# Shaping a nanobody against phosphoribosylpyrophosphate synthetase

A lysine on a loop of this Cytophagales phosphoribosylpyrophosphate synthetase offers a binder a charged tip, a greasy stem and an accessible backbone. Our starting nanobody engages all of them through its CDR3 loop.

Target sequence: MTMDTVLEIIKKLQDKGYHIDYNKSPNLKKLEKTPQLFKVDEIFRYEGLTDPEDETIVYAISSGINNQKGILVNGYGIYALPEVEEIINKLNAS

Starting nanobody: QVQLVESGGGSVQAGGSLRLSCAASGNTRSIKTMGWFRQGPGKEREGVASISLSIGATYYTDSVKGRFTISQDNAKNTIYLQMNSLKPEDTAMYFCAGVRLYLLTLPDEEDVDYWGRGTQVTVSS

Predicted complex (target, then binder):
């Protein structure tokens, strides 16, 4: 019953080729502007041990047109970044 | 509504050490990544180190790897930059930076939402 930390999850995804930081502004804007070009491959939800602000959701995202893969991270519940949630909603709708 | 206040700057001989602190106040819940930038004389401001607060991931520019260490306090309102083996090239105004996004790489200036006023670090040969 040992759970990976968020950092361990991110490192495992990077080892699988998910190297792009989709949280960075230029990359985040690509997801927002052309969501139909991307898909969510995996979702990991992690609860922090001591602080609700540590509750984190990690999205593994790939591009269907150039095989690029990357990671998008958000908080959960009241700590979620609304702009990131909006982008995920757009990816799911496309 | 976020204030970032740096401290710990000063003058030191090459090979010496300094520890910078940056305390965040106000609506600190909005800050997901914090870090340090620096601007040397006649140079553009560059990212030095960052920490993704809830994740604990740290990132460094190549020129400081192995010499500088970024860390955070338990409440995640204060970050530190331990600067060892300082060189004259490290002379710069050091700025604390706050970012609303969970960054998994060193921030660029355009990523930064909140800036501190800066603290001067001077390394003499």
């Amino acid at each position: 019953m040992t759970m990976d930390t968020v950092l361990e999850i991110i490192k495992k995804l990077q080892d699988k080729g998910y190297h792009i930081d989709y949280n960075k502004s230029p990359n985040l804007k690509k997801l927002e502007k052309t969501p139909q070009l991307f898909k969510v491959d995996e979702i990991f939800r992690y609860e922090g041990l001591t602080d609700p602000e540590d509750e984190t959701i990690v999205y593994a995202i790939s591009s269907g047109i150039n095989n690029q893969k990357g990671i998008l991270v958000n908080g959960y519940g009241i700590y979620a970044l609304p702009e990131v949630e909006e982008i995920i909603n757009k990816l799911n709708a496309s | 509504q976020v204030q970032l206040v740096e401290s710990g700057g000063g003058s030191v001989q090459a090979g010496g050490s300094l520890r910078l602190s940056c305390a965040a106040s106000g609506n600190t819940r909005s800050i997901k990544t914090m870090g340090w930038f620096r601007q040397g004389p006649g140079k553009e401001r560059e990212g030095v180190a960052s920490i993704s607060l809830s994740i604990g991931a740290t990132y460094y520019t190549d020129s400081v790897k192995g010499r500088f260490t970024i860390s955070q306090d338990n409440a995640k309102n204060t970050i530190y930059l331990q600067m060892n083996s300082l060189k004259p090239e490290d002379t710069a105004m050091y700025f604390c930076a706050g970012v609303r996004l969970y960054l998994l790489t060193l921030p660029d200036e355009e990523d930064v939402d909140y800036w501190g006023r800066g603290t001067q670090v001077t390394v003499s040969s």

Every structure and outcome here reflects a computed view of the interface, not a laboratory measurement. Residues are numbered sequentially along each chain, with no antibody numbering scheme, and that lysine is the target's Lys24. Each candidate is made from, and compared with, the best design so far, called the reference.

## Candidate 1

The binder takes valine in place of Thr28, tyrosine in place of Leu101 and isoleucine in place of Leu103. Thr28, in CDR1, has no lasting target contact. In CDR3, Leu101 grazes the target's Asn23, Leu81 and Glu83, while Leu103 rests against Asn23 and Lys24.

This variant is predicted to bind better and becomes the reference. Tyr101 lies against the target's Leu28, Leu81, Glu83 and Val84 and hydrogen bonds to Glu83. Ile103 keeps the same partners, and Val28 finds none. A ring with a polar tip plausibly suits this mixed patch, though the substitutions share the credit.

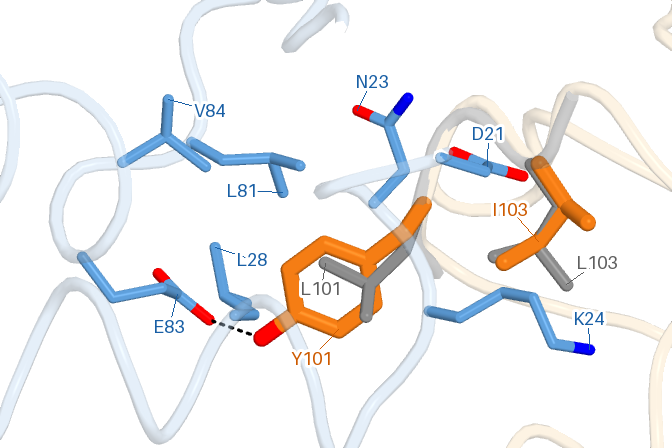
Tyrosine replacing Leu101 and isoleucine replacing Leu103, with old side chains gray, new ones orange, and target residues including Lys24, Leu81 and Glu83 blue. Here and below, any dashes link polar atoms that lie close in one sampled model; a bond that most other predictions lack is treated as absent in the text.

## Candidate 2

CDR3 receives asparagine in place of Arg100 and histidine in place of Thr105. The arginine forms a salt bridge with the target's Glu83, and the threonine hydrogen bonds to its Asp21 through backbone and side chain.

The short version of the prediction: likely much worse binding. The salt bridge disappears. His105 still bonds to target Asp21, but CDR3 loses backbone bonds at positions 102, 105 and 106, suggesting that the loop sits less snugly.

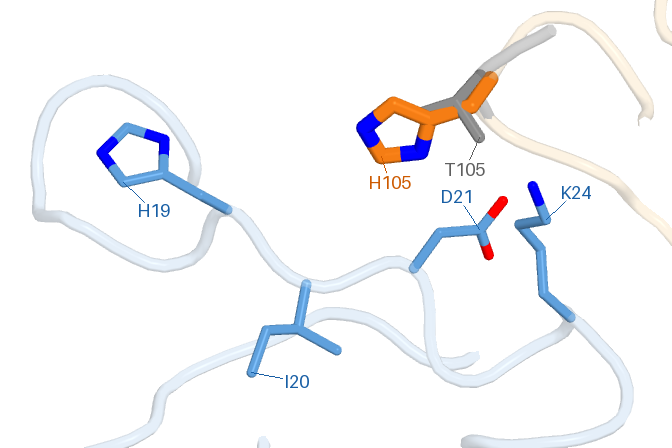
Histidine replacing Thr105, near target Asp21 and Lys24.

## Candidate 3

Here the binder has isoleucine in place of Thr58 and glutamate in place of Tyr101. Thr58, in CDR2, has no regular partner, whereas Tyr101 covers the target's patch around Leu81 and Glu83.

Carrying both, the binder is predicted to be about as strong as the reference, which stays. Glu101 hydrogen bonds to target Asn23 but brings negative charge near Glu83, whose salt bridge to the binder's Arg100 disappears. The contacts do not explain why this costs so little.

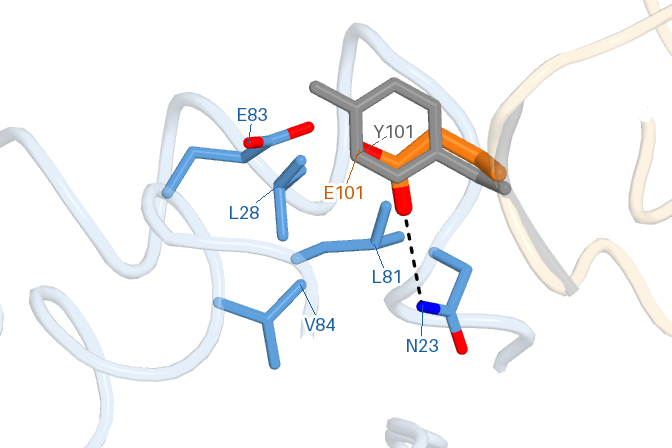
Glutamate replacing Tyr101, near target Asn23 and Glu83.

## Candidate 4

The substitutions are valine in place of Ile55, asparagine in place of Leu104 and isoleucine in place of Glu110. From CDR2, Ile55 touches the target's Val6 and Leu7. From CDR3, Leu104 meets its Asp21, Ile71 and Val73, and Glu110 its Pro26.

This variant is predicted to bind far worse. It cannot be placed reliably on the target, so its contacts are unknown. Putting polar asparagine against a greasy surface is one possible cause.

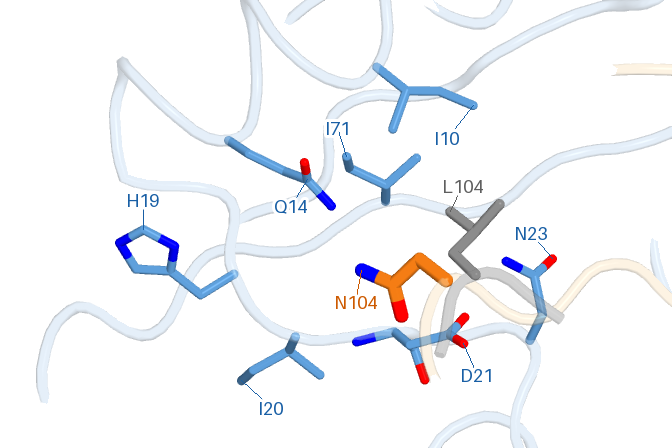
Asparagine replacing Leu104, overlaid on the reference pose near target Ile10, Asp21 and Ile71.

## Candidate 5

CDR2 gets isoleucine in place of both Ser54 and Thr58. The serine only brushes the target's Glu53 and Asp54, and the threonine makes no persistent contact.

In short, the prediction is better binding, and both isoleucines join the reference. Ile54 leans on target Asp54, and the neighboring Ile55 now reaches target Val73, while Ile58 stays unengaged. Closer packing may outweigh the salt bridges lost by the binder's Lys76 and Asp111.

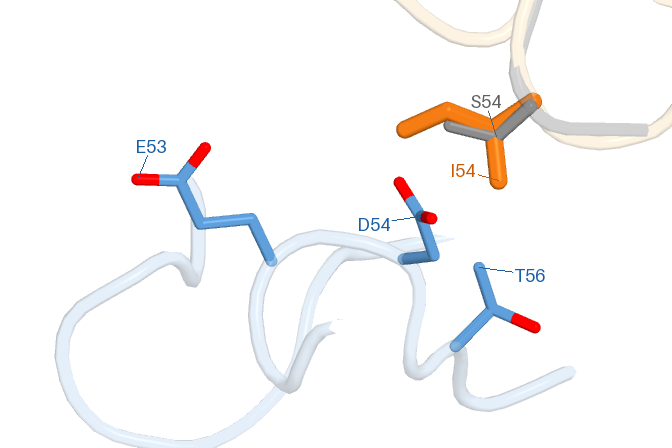
Isoleucine replacing Ser54, near target Glu53, Asp54 and Thr56.

## Candidate 6

This candidate has leucine in place of Tyr101, valine in place of Ile103 and serine in place of Leu104. On the target, Tyr101 covers the Leu81 patch, Ile103 touches Asn23 and Lys24, and Leu104 sits among Ile10, Asp21, Ile71 and Val73.

With these smaller side chains, the binder is expected to be far weaker than the reference. Leu101 and Val103 hardly reach the target, and Ser104 hydrogen bonds to its Asp21 but leaves the hydrophobic surface bare. Lost packing along CDR3 is the likely cost.

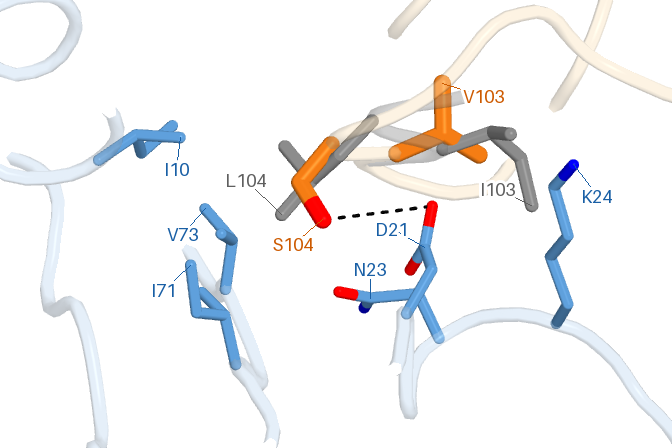
Serine replacing Leu104 and valine replacing Ile103, near target Ile10, Asp21 and Asn23.

## Candidate 7

The binder takes histidine in place of Ile54 and tryptophan in place of Asp108. Ile54 rests on the target's Asp54, and Asp108, in CDR3, pairs with the charge of its Lys24.

The variant probably binds worse, by the computed comparison. His54 hydrogen bonds to target Glu53 and Asp54, and Trp108 lies against Lys24. These gains may not repay the lost salt bridge and the binder's Ile55 slipping off target Ile10.

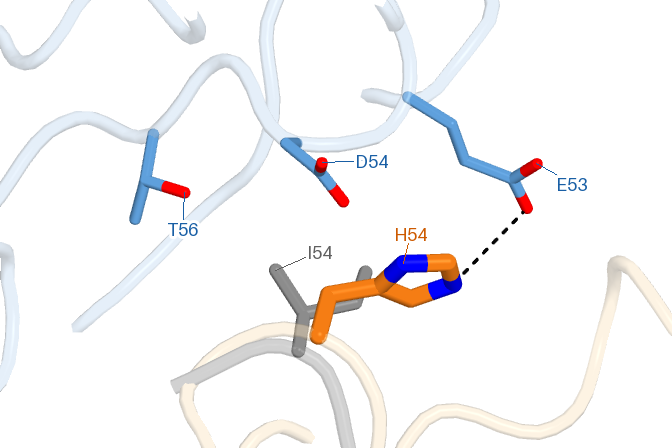
Histidine replacing Ile54, near target Glu53 and Asp54.

## Candidate 8

Leucine goes in place of Arg29 and arginine in place of Glu110. Arg29, in CDR1, forms a salt bridge with the target's Glu53, while Glu110 lies against its Ser25 and Pro26.

The short version for this pair: worse predicted binding. Leu29 trades the salt bridge for packing against target Ile78 and Tyr79, and Arg110 finds no stable partner. The original charges may better match the target's acidic Glu53 and the surroundings of its Lys24.

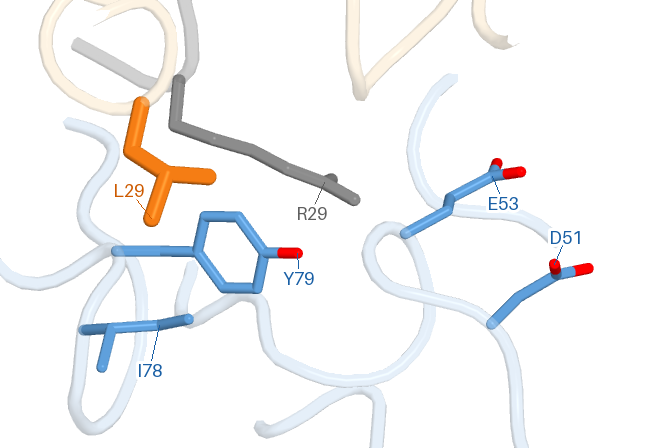
Leucine replacing Arg29, near target Glu53, Ile78 and Tyr79.

## Candidate 9

CDR3 receives serine in place of Ile103 and phenylalanine in place of Leu104. The isoleucine contacts the target's Asn23 and Lys24, and the leucine its Ile10, Asp21, Ile71 and Val73.

Carrying these, the binder is predicted to be much weaker than the reference. Phe104 keeps the leucine's partners except Val73, while Ser103 merely skims the target. Lost bulk at 103 could be responsible, but the ring's effect cannot be separated from it.

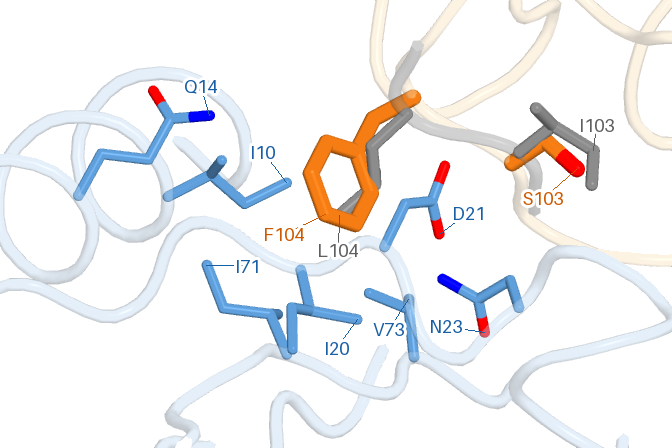
Phenylalanine replacing Leu104 and serine replacing Ile103, near target Ile10, Asn23 and Ile71.

## Candidate 10

Now the binder has phenylalanine in place of Tyr101 and valine in place of Tyr102. Tyr101 hydrogen bonds to the target's Glu83. Tyr102 stretches across its Val73, Asn74, Gly75 and Leu81, bonding to the Gly75 backbone.

This variant is computed to bind far worse. Phe101 keeps much of its packing but loses the hydrogen bond, and Val102 reaches only target Val73. Valine seems too short to cover that strand, and it has no hydroxyl to offer.

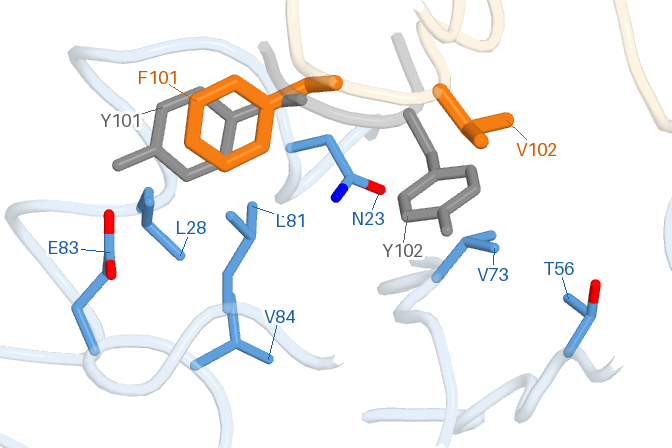
Phenylalanine replacing Tyr101 and valine replacing Tyr102, near target Val73, Leu81 and Glu83.

## Candidate 11

Tryptophan goes in place of both Tyr101 and Pro107. The tyrosine occupies the target's Leu81 patch, and the proline, further along CDR3, grazes its Lys24.

In brief, binding is predicted to be worse. Trp101 covers the patch without bonding to target Glu83, and Trp107 adds little contact. The binder's Leu104 also leaves target Ile71 and Val73, hinting that added bulk or the loss of rigid proline shifts the loop.

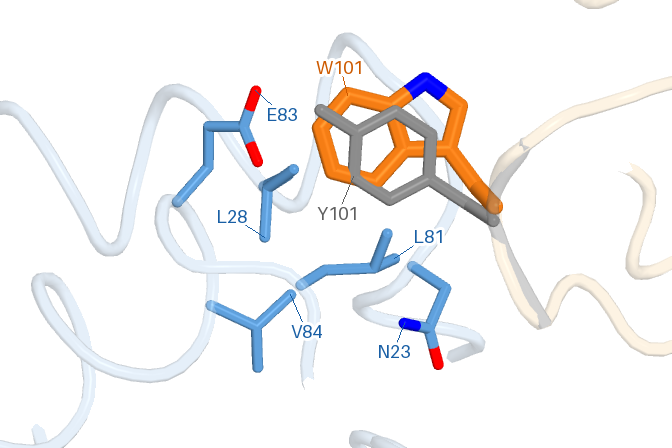
Tryptophan replacing Tyr101, near target Leu28, Leu81 and Glu83.

## Candidate 12

The substitutions are valine in place of Tyr102 and serine in place of Asp111, both in CDR3. Tyr102 spans the target's strand from Val73 to Gly75, while Asp111 touches its Lys24 and bonds to the Ser25 backbone.

With this pair, the binder is expected to be far weaker than the reference. No dependable arrangement of the complex emerges, perhaps because separate anchors are weakened at once.

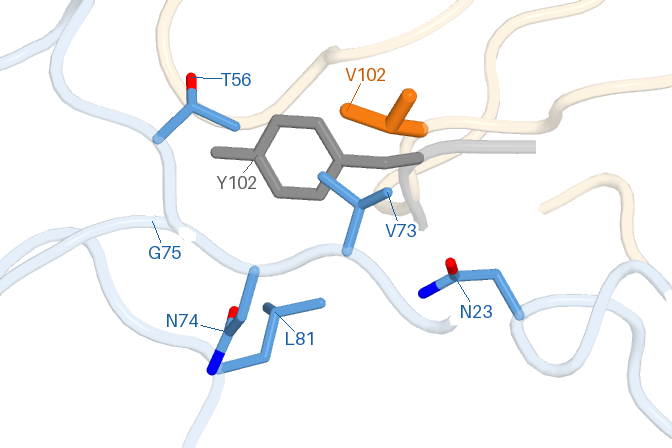
Valine replacing Tyr102, near target Val73, Asn74 and Gly75.

## Candidate 13

The binder takes tryptophan in place of Tyr101 and leucine in place of Tyr102. Both tyrosines touch the target's Leu81, and they hydrogen bond to its Glu83 and Gly75, respectively.

The variant is predicted to bind much worse. Trp101 still packs broadly, but Leu102 touches only target Val73, and those hydrogen bonds are gone. Leucine apparently covers the strand no better than valine does.

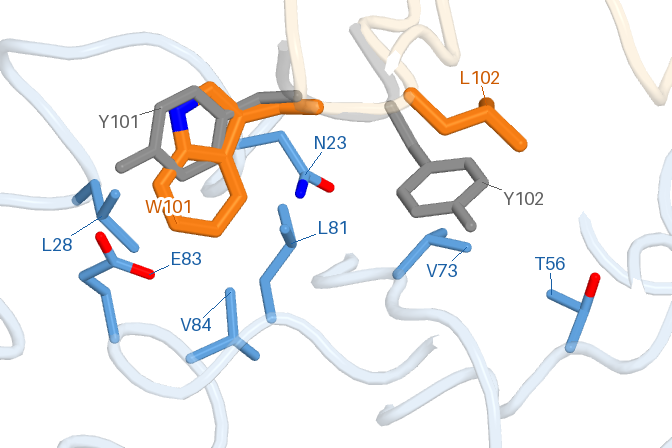
Tryptophan replacing Tyr101 and leucine replacing Tyr102, near target Val73, Leu81 and Glu83.

## Candidate 14

CDR3 gets valine in place of Pro107, threonine in place of Asp108 and phenylalanine in place of Asp111. The old residues gather around the target's Lys24: Pro107 brushes it, Asp108 forms a salt bridge with it and Asp111 rests against it.

The short version of the prediction: likely far worse binding. The modelled complex is too uncertain to read for contacts. Removing negative charges around the lysine is a plausible cause, as is a change in loop shape.

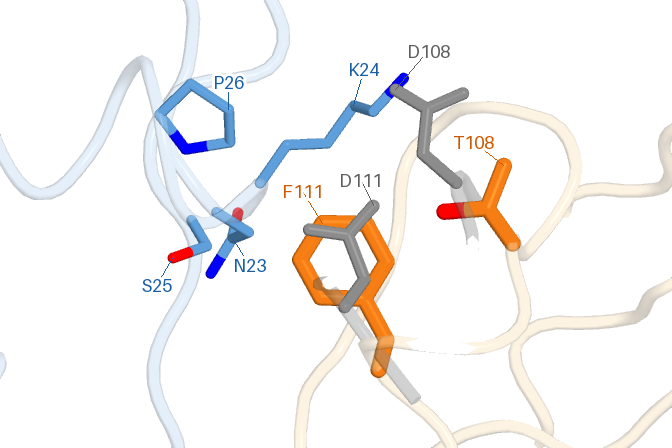
Phenylalanine replacing Asp111 and threonine replacing Asp108, near target Lys24 and Ser25.

## Candidate 15

This candidate has serine in place of Ile54, leucine in place of Tyr101 and serine in place of Thr105. The old residues contact the target's Asp54, Leu81 patch and Asp21, respectively.

Carrying these, the binder is predicted to be weaker than the reference. Ser54 scarcely meets target Asp54, and Leu101 holds only target Leu28 and Leu81. Ser105 keeps the threonine's hydrogen bonds without its packing. Small losses of contact probably add up.

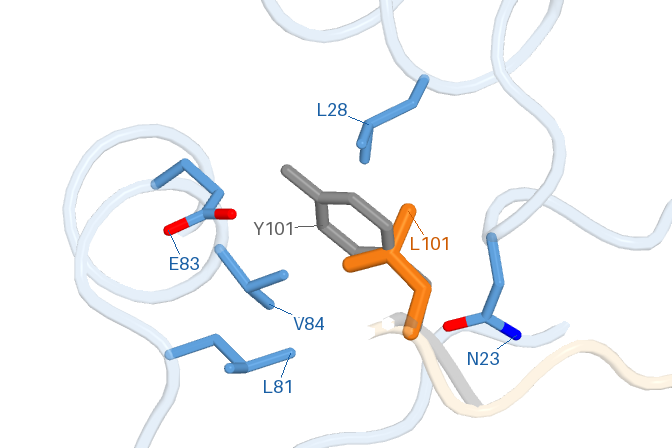
Leucine replacing Tyr101, near target Leu28, Leu81 and Val84.

## Candidate 16

Valine goes in place of Tyr102 and arginine in place of Pro107. The tyrosine lies along the target's strand at Gly75, and the proline lightly touches its Lys24.

This variant is computed to bind far worse. Val102 again reaches only target Val73, while Arg107 brings positive charge close to Lys24. Lost strand coverage and repulsion could both contribute.

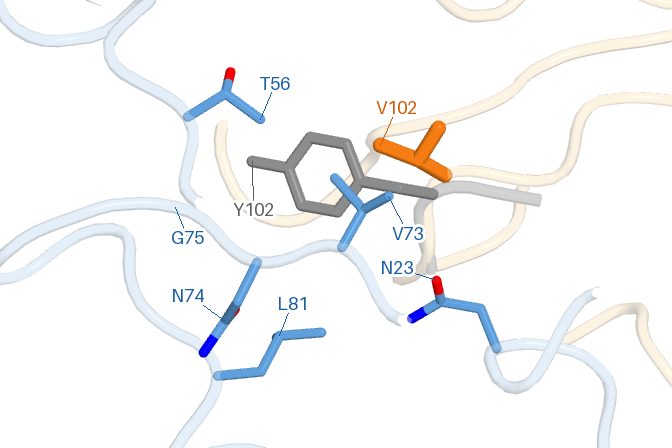
Valine replacing Tyr102, near target Val73, Gly75 and Leu81.

## Candidate 17

CDR3 receives leucine in place of Arg100 and tyrosine in place of Leu104. Arg100 pairs with the target's Glu83, and Leu104 sits among its Ile10, Asp21, Ile71 and Val73.

In short, better binding is predicted, and this becomes the reference. Tyr104 keeps the leucine's partners except Val73 and adds a hydrogen bond to the backbone of target Ile20. Leu100 only grazes target Leu81. The new bond, which phenylalanine cannot make, may explain the gain, though neither substitution is tested alone.

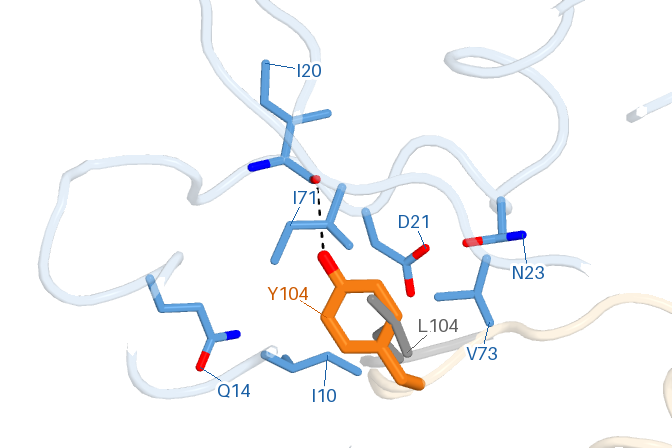
Tyrosine replacing Leu104, near target Ile10, Ile20 and Ile71.

## What this target wants

Candidate 17 is the best design overall, predicted to bind far better than the start. It carries Val28, Tyr101 and Ile103 from candidate 1, Ile54 and Ile58 from candidate 5, and its own Leu100 and Tyr104.

Final nanobody: QVQLVESGGGSVQAGGSLRLSCAASGNVRSIKTMGWFRQGPGKEREGVASISLIIGAIYYTDSVKGRFTISQDNAKNTIYLQMNSLKPEDTAMYFCAGVLYYIYTLPDEEDVDYWGRGTQVTVSS

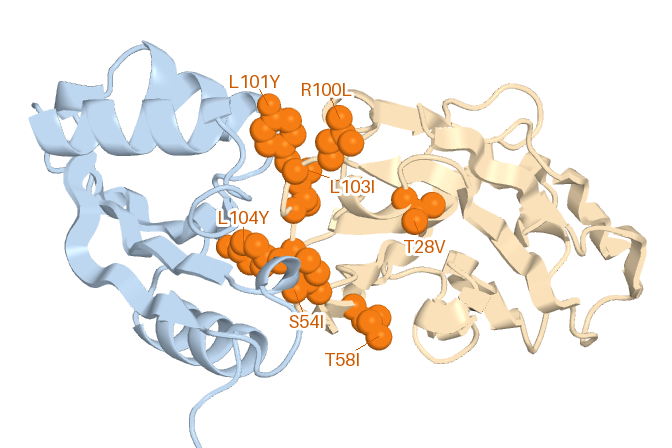
The final complex, with the target pale blue, the binder pale orange and side chains that differ from the start as orange spheres.

The predictions favor a CDR3 whose side chains both pack and hydrogen bond. Tyrosine at 101 matches the target's Leu81 and Glu83 patch, tyrosine at 102 covers its strand at Gly75, and tyrosine at 104 lies against its Ile10 and Ile71 while reaching the Ile20 backbone. Every candidate that replaces Tyr102 fares far worse, whereas position 101 seems more forgiving. Isoleucine at 103 and threonine at 105 hold the target's loop from Asp21 to Lys24.

Around that core, the predictions favor aspartates at binder positions 108 and 111 beside target Lys24, hydrophobic side chains at 54 and 55, and arginine at 29 facing target Glu53. The salt bridge from position 100 appears dispensable. They disfavor small polar residues at 103 and 104, aliphatic residues at 102, and lost negative or added positive charge near target Lys24. Because the substitutions always come in groups, each of these preferences remains an inference.